Side-chain swaps in a nanobody against an azoreductase

The target was FMN-dependent NADH-azoreductase from Mycoplasmatota: MMKKILFLDGSLNSTDQSYSTTTMNYVCQLFDPKEFQVKRVNLNDSKFASNSLNSHTFSTFWKDVESDMWIDELKSTNLLVISLSMTNFGPTSVVKNFIDGIAVANKTFSYKYSNTQDAIGYLTNLNVLVIGSQGADFGKYSWGDHIKWLKETFRFLGAKLIESFDIYGTKVSEVSKMSPSEFVNSKKIEIDSLISKIKKDL

The starting nanobody, numbered sequentially rather than by an antibody scheme, was: QVQLQESGGGLVQAGGSLRLSCAASGSISFILEEGWYRQAPGKEREFVAAIDRDGDTDYADSVKGRFTISRDNAKNTVYLQMNSLKPEDTAVYYCAVIMLFMGGPLYWGQGTQVTVSS

A model of the two together, with the target as the first chain:
């Protein structure tokens, strides 16, 4: 049976000038459409770009973002590849909105049947690869770790394998001296190894 | 924060009935479900019944057909009608609310004792 791979672009910059987007492009090429069912959505072009959860939208948000459709999509997906850039020490708004849209009690997690304070996550067939970027070097801001936040969020939701490809220092290190294309080329061995590891566990 | 106030426990003979009440106040607009759990001595707390904000109900197999959960939205109060009580229903019954969001705690009441004598 053909494995289903979902790519979600969640970085602010969706152009070839983005390190995370260029990495997403390369990773997508590693999934042969004769072997994998591949779907790619830019969250910046989705309903998550124009709908956020707040006091005015609380009664309509999940319908407006088509939450049930996305939850069904995730439950039938074998690998989610999701990108984000650090934005004000946290995730991009479209990624946060996506999480708000699919983290639904009794559909993707539940406290109801637990005999503890711990939830049970329901996305138990989903594997996740986070492609995350930030301008500063790793650890510059101890309170800001958007990549960890997203990985731990999917762990809470029950994901099986959770990996990341972390792109630090895009504005302040030797990475900043490379175009995104040059950066990805310099990391091909690392990326290929990571994807081979992930494919083995699908 | 959600505050829960329980009432209605007590001692009853087997075959009898009790009605438990749980009034919720505070940040109640984010409650997904309200329900009842119970804990007998030496046992883990177990699910009894729940009602969601659409009015859909769920029951543990051990209480189906004997217990009925309902809600009065005007009073923000949930009721558990317990009929045909058995000695094995003896436990401390806890009202609980389940919040919509990840990382939100389950909010618990203080518990009310139900004792079913044979």
């Amino acid at each position: 049976m053909m494995k289903k791979i979902l790519f979600l672009d969640g970085s602010l910059n969706s152009t070839d000038q983005s390190y995370s987007t260029t990495t997403m492009n390369y990773v997508c090429q590693l999934f042969d459409p004769k072997e994998f069912q591949v779907k790619r959505v830019n969250l910046n072009d989705s309903k998550f770009a124009s709908n956020s959860l707040n006091s005015h939208t609380f009664s309509t948000f999940w319908k407006d973002v088509e939450s049930d459709m996305w939850i069904d999509e995730l439950k039938s997906t074998n690998l989610l590849v999701i990108s984000l850039s650090m934005t004000n020490f946290g995730p991009t708004s479209v990624v946060k909105n996506f999480i708000d849209g699919i983290a639904v009690a009794n559909k993707t997690f539940s406290y109801k049947y637990s005999n503890t304070q711990d939830a049970i996550g329901y996305l138990t067939n989903l594997n996740v690869l986070v492609i995350g970027s930030q301008g500063a070097d790793f650890g510059k801001y101890s309170w800001g770790d958007h990549i960890k936040w997203l990985k731990e969020t999917f762990r809470f939701l029950g994901a099986k394998l959770i990996e990341s490809f972390d792109i630090y220092g895009t504005k302040v290190s030797e990475v900043s001296k490379m175009s995104p294309s040059e950066f990805v080329n310099s990391k091909k061995i690392e990326i290929d190894s990571l994807i081979s590891k992930i494919k083995k566990d699908l | 924060q959600v505050q829960l106030q329980e009432s209605g426990g007590g001692l009853v003979q087997a075959g009898g009935s009790l009605r438990l009440s749980c009034a919720a106040s505070g940040s109640i607009s984010f409650i997904l479900e309200e329900g009842w759990y119970r804990q007998a001595p030496g046992k883990e707390r177990e699910f009894v019944a729940a009602i969601d904000r659409d009015g859909d109900t769920d029951y543990a197999d051990s209480v189906k057909g004997r217990f009925t959960i309902s809600r009065d939205n005007a009073k923000n109060t949930v009721y558990l009608q317990m009929n045909s009580l058995k000695p094995e229903d003896t436990a401390v019954y806890y009202c609980a609310v389940i919040m919509l969001f990840m990382g939100g705690p389950l909010y618990w009441g203080q518990g009310t004792q139900v004792t079913v004598s044979s």

Every structure and binding effect described here was computed, and none was measured.

Step 1. We began in the nanobody's CDR3 with Leu100Ile and Phe101Ala. Leu100 had rested against target Phe58, and Phe101 against target Leu53 and Trp62. The design ranked worse than the parent sequence and was dropped. It could not be placed reliably on the target; losing a large ring from a hydrophobic patch was a plausible cause, though the two swaps were not separated.

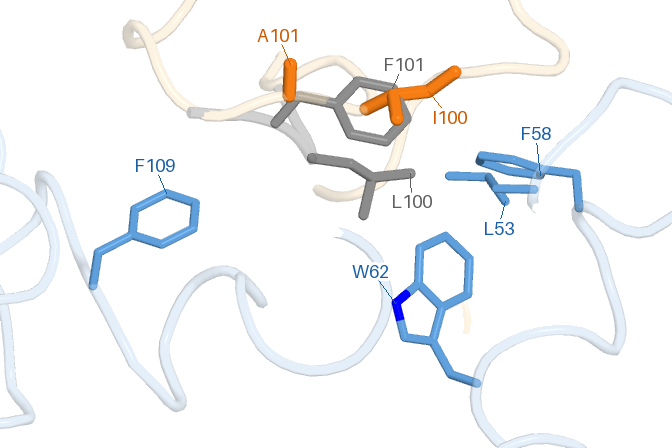
Leu100Ile and Phe101Ala near target Leu53, Phe58, Trp62 and Phe109, with old side chains gray, new ones orange and target residues blue. These views use one predicted model apiece and draw its polar contacts as dashes; the text follows the consensus of the predictions, so the two can differ.

Step 2. Leu100Val and Phe101Glu changed the same pair, which faced target Phe58, Leu53 and Trp62. This version was predicted to bind far worse and was discarded. Again no dependable binding arrangement emerged. A carboxylate is costly to bury among nonpolar groups, which may have compounded the loss of the ring.

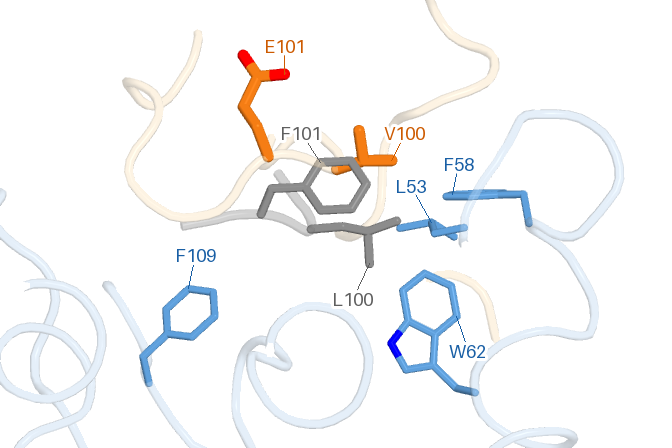
Leu100Val and Phe101Glu with target Leu53, Phe58, Trp62 and Phe109.

Step 3. Next came Glu33Asp in CDR1 and Pro105Gly in CDR3. Glu33 had hydrogen-bonded to target Asn106 and lain against target Lys112 in a salt bridge; Pro105 had no lasting contact. The modelled interface improved greatly, and this became the parent sequence. Asp33 kept the salt bridge, while Gly105 just grazed target Tyr111. With so little new contact, backbone freedom from glycine was a possible explanation, but this step could not apportion the credit.

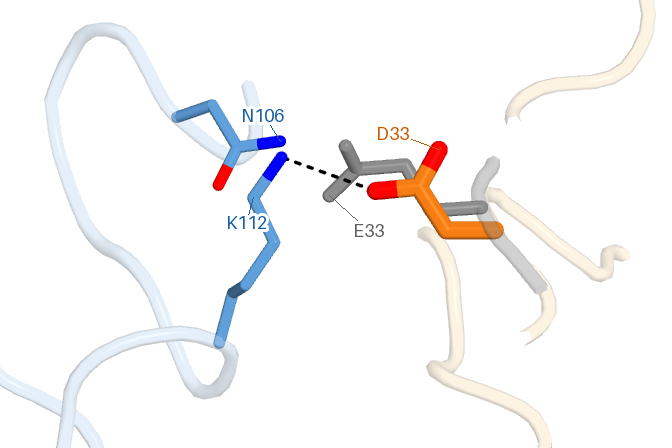
Glu33Asp with target Asn106 and Lys112.

Step 4. Phe30Leu and Leu32Tyr altered two CDR1 residues that had touched target Phe58 and Ala105, respectively. The pair ranked worse and was set aside. Tyr32 reached target Ala105 and Asn106, and the nanobody's Ile98 and Phe101 picked up target Tyr111 and Phe58, but Leu30 hardly met Phe58. That weakened contact may have outweighed the additions, or tyrosine may have fitted poorly.

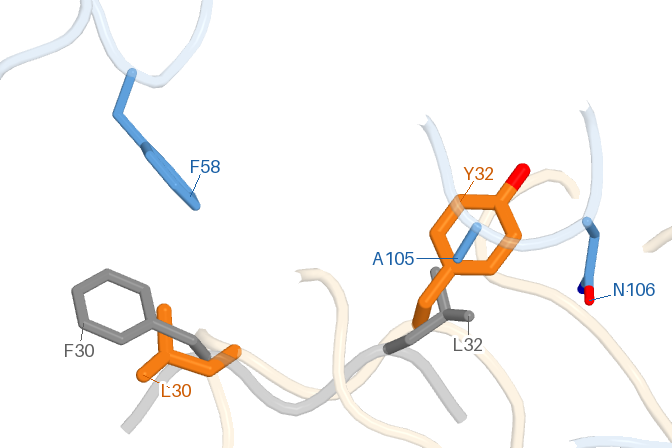
Leu32Tyr and Phe30Leu with target Phe58, Ala105 and Asn106.

Step 5. Met102Ile and Leu106Ser both fell in CDR3. Met102 had nestled among target Ala103, Phe109, Phe156 and Leu157, and Leu106 had leaned on target Tyr111. Predicted binding was far worse, so neither was kept. The complex had no trustworthy geometry. Branched isoleucine might not reach where flexible methionine did, and serine offers little nonpolar surface; either could have mattered.

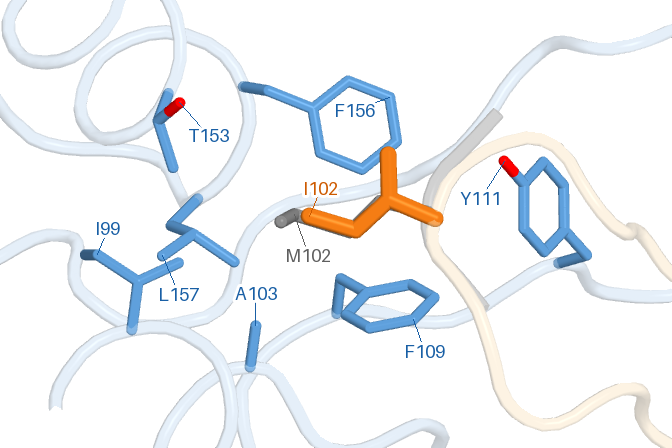
Met102Ile among target Ile99, Ala103, Phe109, Tyr111, Thr153, Phe156 and Leu157.

Step 6. Leu32Glu replaced the CDR1 leucine that sat against target Ala105. The design was predicted to bind better and became the parent sequence. Glu32 still touched Ala105, and neighboring Asp33 now lay closely against target Lys112. Glutamate formed no salt bridge of its own, so any benefit was probably indirect, perhaps from adding negative charge near that lysine.

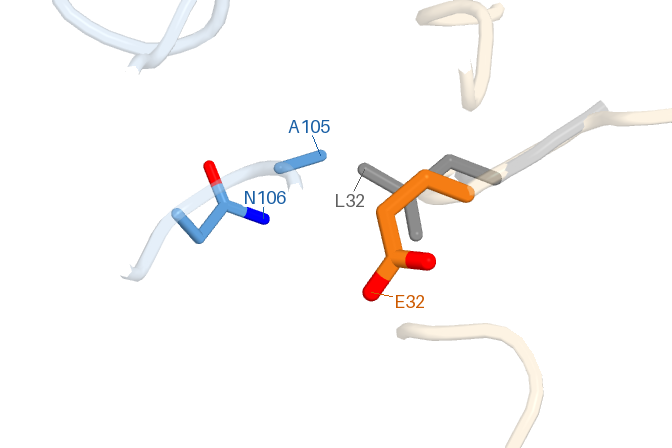
Leu32Glu with target Ala105 and Asn106.

Step 7. Gly105Pro restored the original CDR3 residue, in place of a glycine that only brushed target Tyr111. The modelled interface deteriorated sharply, and glycine stayed. Pro105 made no persistent contact, and Asp33 lost its close fit against target Lys112, although the nanobody's Ala50 and Ile98 gained contacts with target Lys112 and Tyr111. This lone reversal suggested that glycine had contributed much of the gain in step 3, probably through the loop shape it allowed.

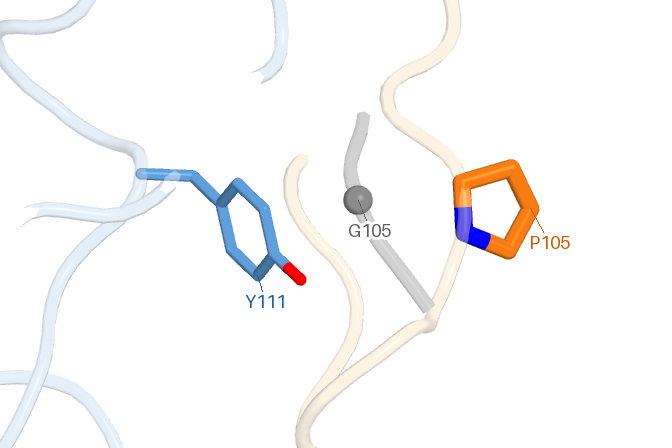
Gly105Pro with target Tyr111.

Step 8. Ile98Met changed a CDR3 residue lying against target Lys112. The design ranked about level with the parent sequence, which was retained. Met98 touched both Lys112 and target Tyr111, and the backbone of Gly105 hydrogen-bonded to Tyr111. Either nonpolar side chain apparently served, and the extra contacts brought no clear advantage.

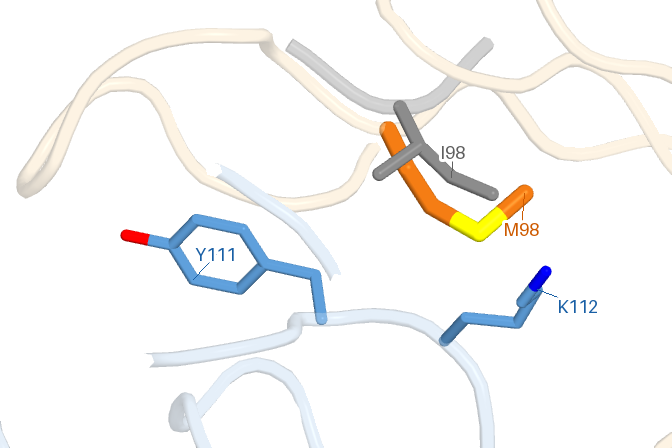
Ile98Met with target Tyr111 and Lys112.

Step 9. Gly104Leu added a side chain where CDR3 had only skimmed target Tyr111. It was predicted to bind worse and was dropped. Leu104 made scarcely any contact either. Phe101 gained target Phe58, but Asp33 fitted less closely against target Lys112, and the nanobody's Asp58 lost its salt bridge to that lysine. Replacing glycine may have reshaped the loop and shifted the nanobody.

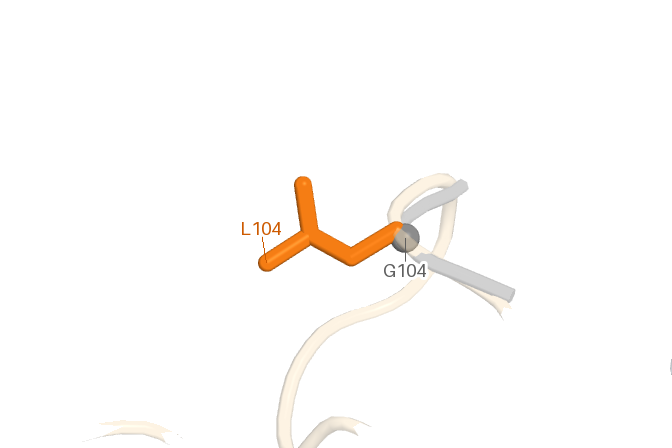
Gly104Leu, with no target residue near enough to be drawn.

Step 10. Glu32Phe and Gly105Ile replaced the nanobody residues touching target Ala105 and, faintly, Tyr111. The result ranked far worse, leaving the parent sequence in place. No reliable placement was found. Both swaps removed a residue from an earlier improvement, and branched isoleucine may have restricted the loop as proline seemed to.

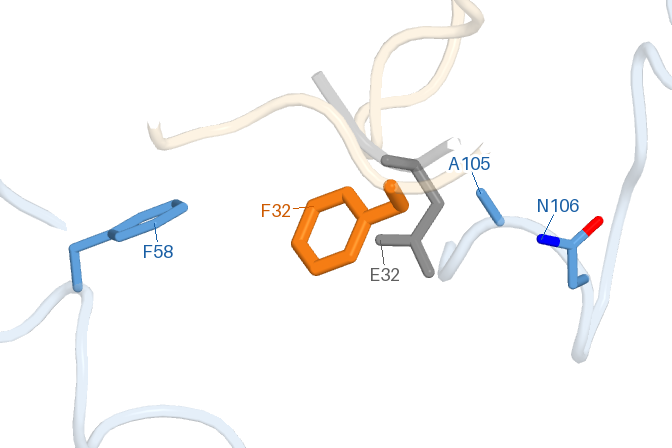
Glu32Phe with target Phe58, Ala105 and Asn106.

Step 11. Glu32Gly and Gly105Ala revisited those two positions beside target Ala105 and Tyr111. Here the modelled interface deteriorated severely, and both were rejected. Neither new residue held a contact, and Asp33 lost its salt bridge to target Lys112, though the nanobody's Arg53 and Ile98 gained target Phe58 and Tyr111. Even a methyl group at 105 might have been too much, but the loss of Glu32 clouded that reading.

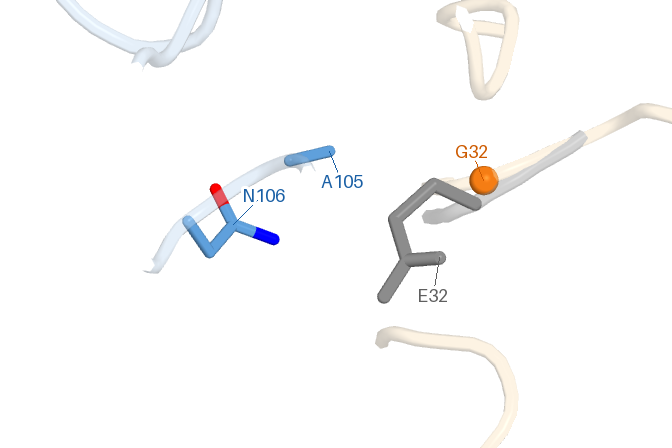
Glu32Gly with target Ala105 and Asn106.

Step 12. Asp33Lys reversed a CDR1 charge. In the current parent sequence, Asp33 hydrogen-bonded to target Asn106 and lay against target Lys112 in a salt bridge. The variant was predicted to bind far worse and was discarded. Lys33 merely grazed Asn106, and the nanobody's Phe47 and Asp58 both lost target Tyr113, while Phe101 gained target Phe58. Trading attraction to Lys112 for repulsion probably unsettled that whole side of the interface.

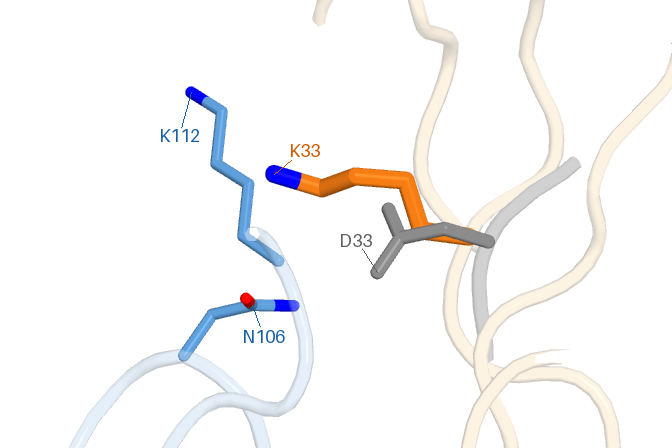
Asp33Lys with target Asn106 and Lys112.

Step 13. Phe30Met in CDR1 came with Ala50Tyr in CDR2. Phe30 had rested on target Phe58, while Ala50 hardly reached target Lys112. Together they ranked worse and were not kept. Met30 preserved its contact, Tyr50 pressed against target Lys112 and Tyr113, and Ile98 and Leu106 gained contacts with target Tyr111 and Gln117. However, the nanobody's Phe47 left Lys112, Asp58 lost its salt bridge, and framework Tyr37 moved its hydrogen bond from the backbone of Lys112 to that of Tyr113. The added ring may have crowded the lysine's site, although it was never tried alone.

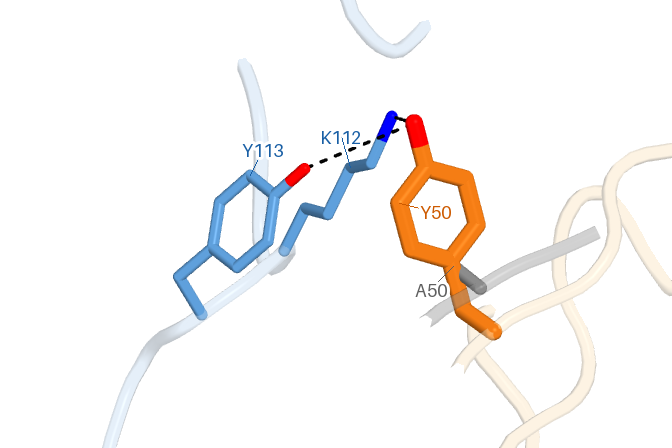
Ala50Tyr with target Lys112 and Tyr113.

Step 14. Leu100Arg put a charge in place of the CDR3 leucine touching target Phe58. Predicted binding was essentially unchanged, and leucine stayed. Arg100 still lay against Phe58, presumably using its long carbon stem, while Phe101 gained Phe58 and Ala50 gained target Lys112. This tolerance pointed toward Phe101 as the costlier loss in steps 1 and 2, without clearing the branched residues tried at 100.

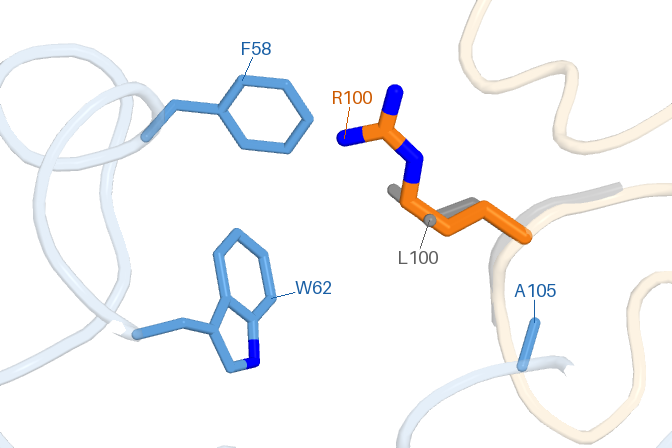
Leu100Arg with target Phe58, Trp62 and Ala105.

Step 15. Ile98Met was combined with Gly105Met; the old residues had touched target Lys112 and, lightly, Tyr111. This design ranked far below the parent sequence and was dropped. Met98 contacted both of those target residues, and Met105 made a backbone hydrogen bond to Tyr111 and reached target Gln117. Since Ile98Met alone had been neutral, Gly105Met was the likely cause. The contacts did not explain the loss, but a loop needing glycine would.

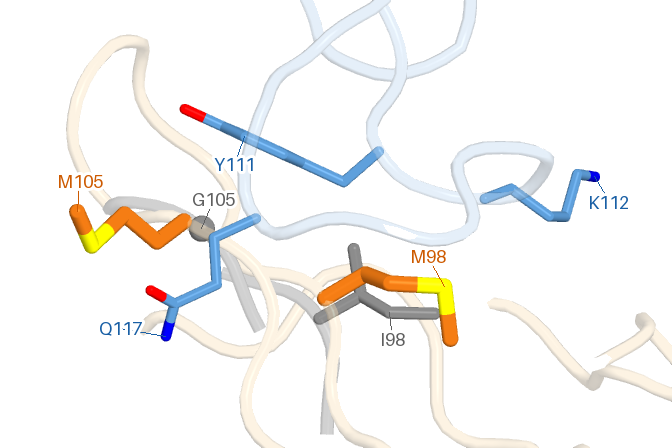
Ile98Met and Gly105Met with target Tyr111, Lys112 and Gln117.

Step 16. Leu106His replaced the CDR3 leucine leaning on target Tyr111. The modelled interface was about as good as before, and the parent sequence stood. His106 kept that contact and added a hydrogen bond to the backbone of Tyr111. The cost of taking a polar ring out of water may have offset the new bond.

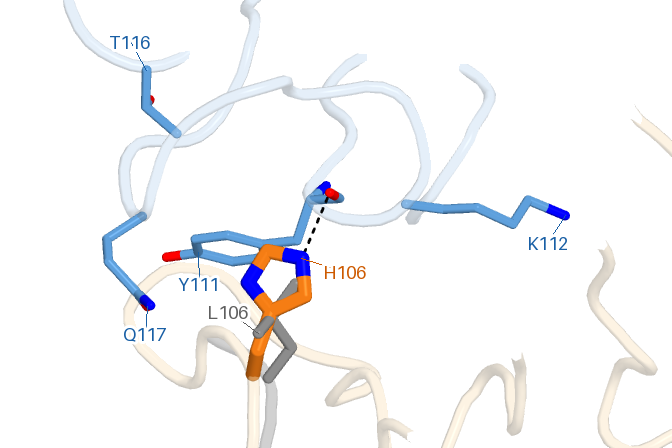
Leu106His with target Tyr111, Lys112, Thr116 and Gln117.

Step 17. Phe30Tyr added a hydroxyl to the CDR1 ring resting on target Phe58. It ranked about the same and was not adopted. Tyr30 held the same contact, suggesting that the ring did the work and the hydroxyl was simply tolerated.

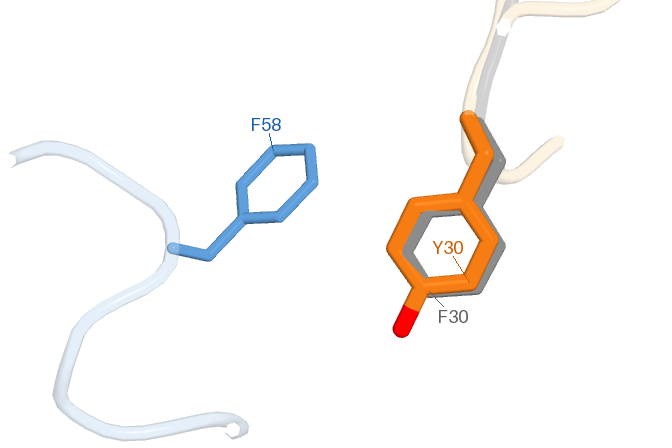
Phe30Tyr with target Phe58.

The best design was the one from step 6, carrying Leu32Glu, Glu33Asp and Pro105Gly. It had a confidently modelled interface and was predicted to bind far better than the starting nanobody.

Its sequence was: QVQLQESGGGLVQAGGSLRLSCAASGSISFIEDEGWYRQAPGKEREFVAAIDRDGDTDYADSVKGRFTISRDNAKNTVYLQMNSLKPEDTAVYYCAVIMLFMGGGLYWGQGTQVTVSS

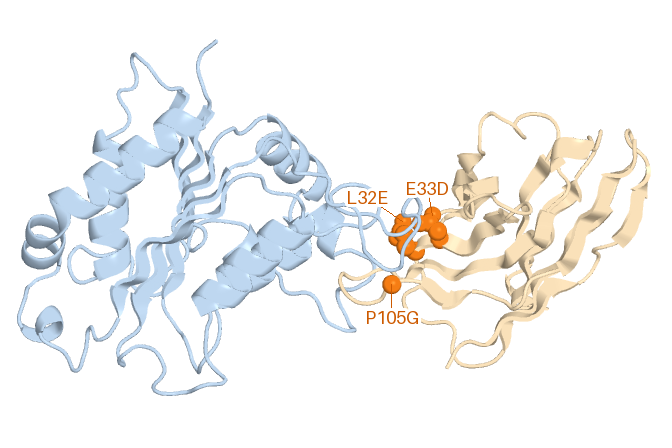
The final complex, with the target pale blue, the nanobody pale orange and the side chains that differ from the start as orange spheres.

So what did this target want? The predictions favored acidic partners for its Lys112: the nanobody's Asp33 and Asp58 formed salt bridges, while Tyr37 bonded to the lysine's backbone and Phe47 and Ile98 flanked it. Glutamate was preferred to leucine at nearby position 32, and framework Glu44 hydrogen-bonded to target Asn115.

They also favored keeping nonpolar side chains on the target's hydrophobic surface: Phe101 against Leu53 and Trp62, Met102 among Ala103, Phe109, Phe156 and Leu157, and an aromatic residue at 30 against Phe58. The case for Phe101 and Met102 rested on paired swaps. Nanobody positions 98, 100 and 106 were more forgiving, accepting methionine, arginine and histidine, respectively.

Finally, the predictions favored glycine at nanobody positions 104 and especially 105, beside the Gly103 backbone that bonded to target Tyr111. They argued against replacing those glycines, against a positive charge at 33 and, more tentatively, against bulk at 50. Extra contacts alone were a poor guide, particularly when they came at the expense of the hold on target Lys112.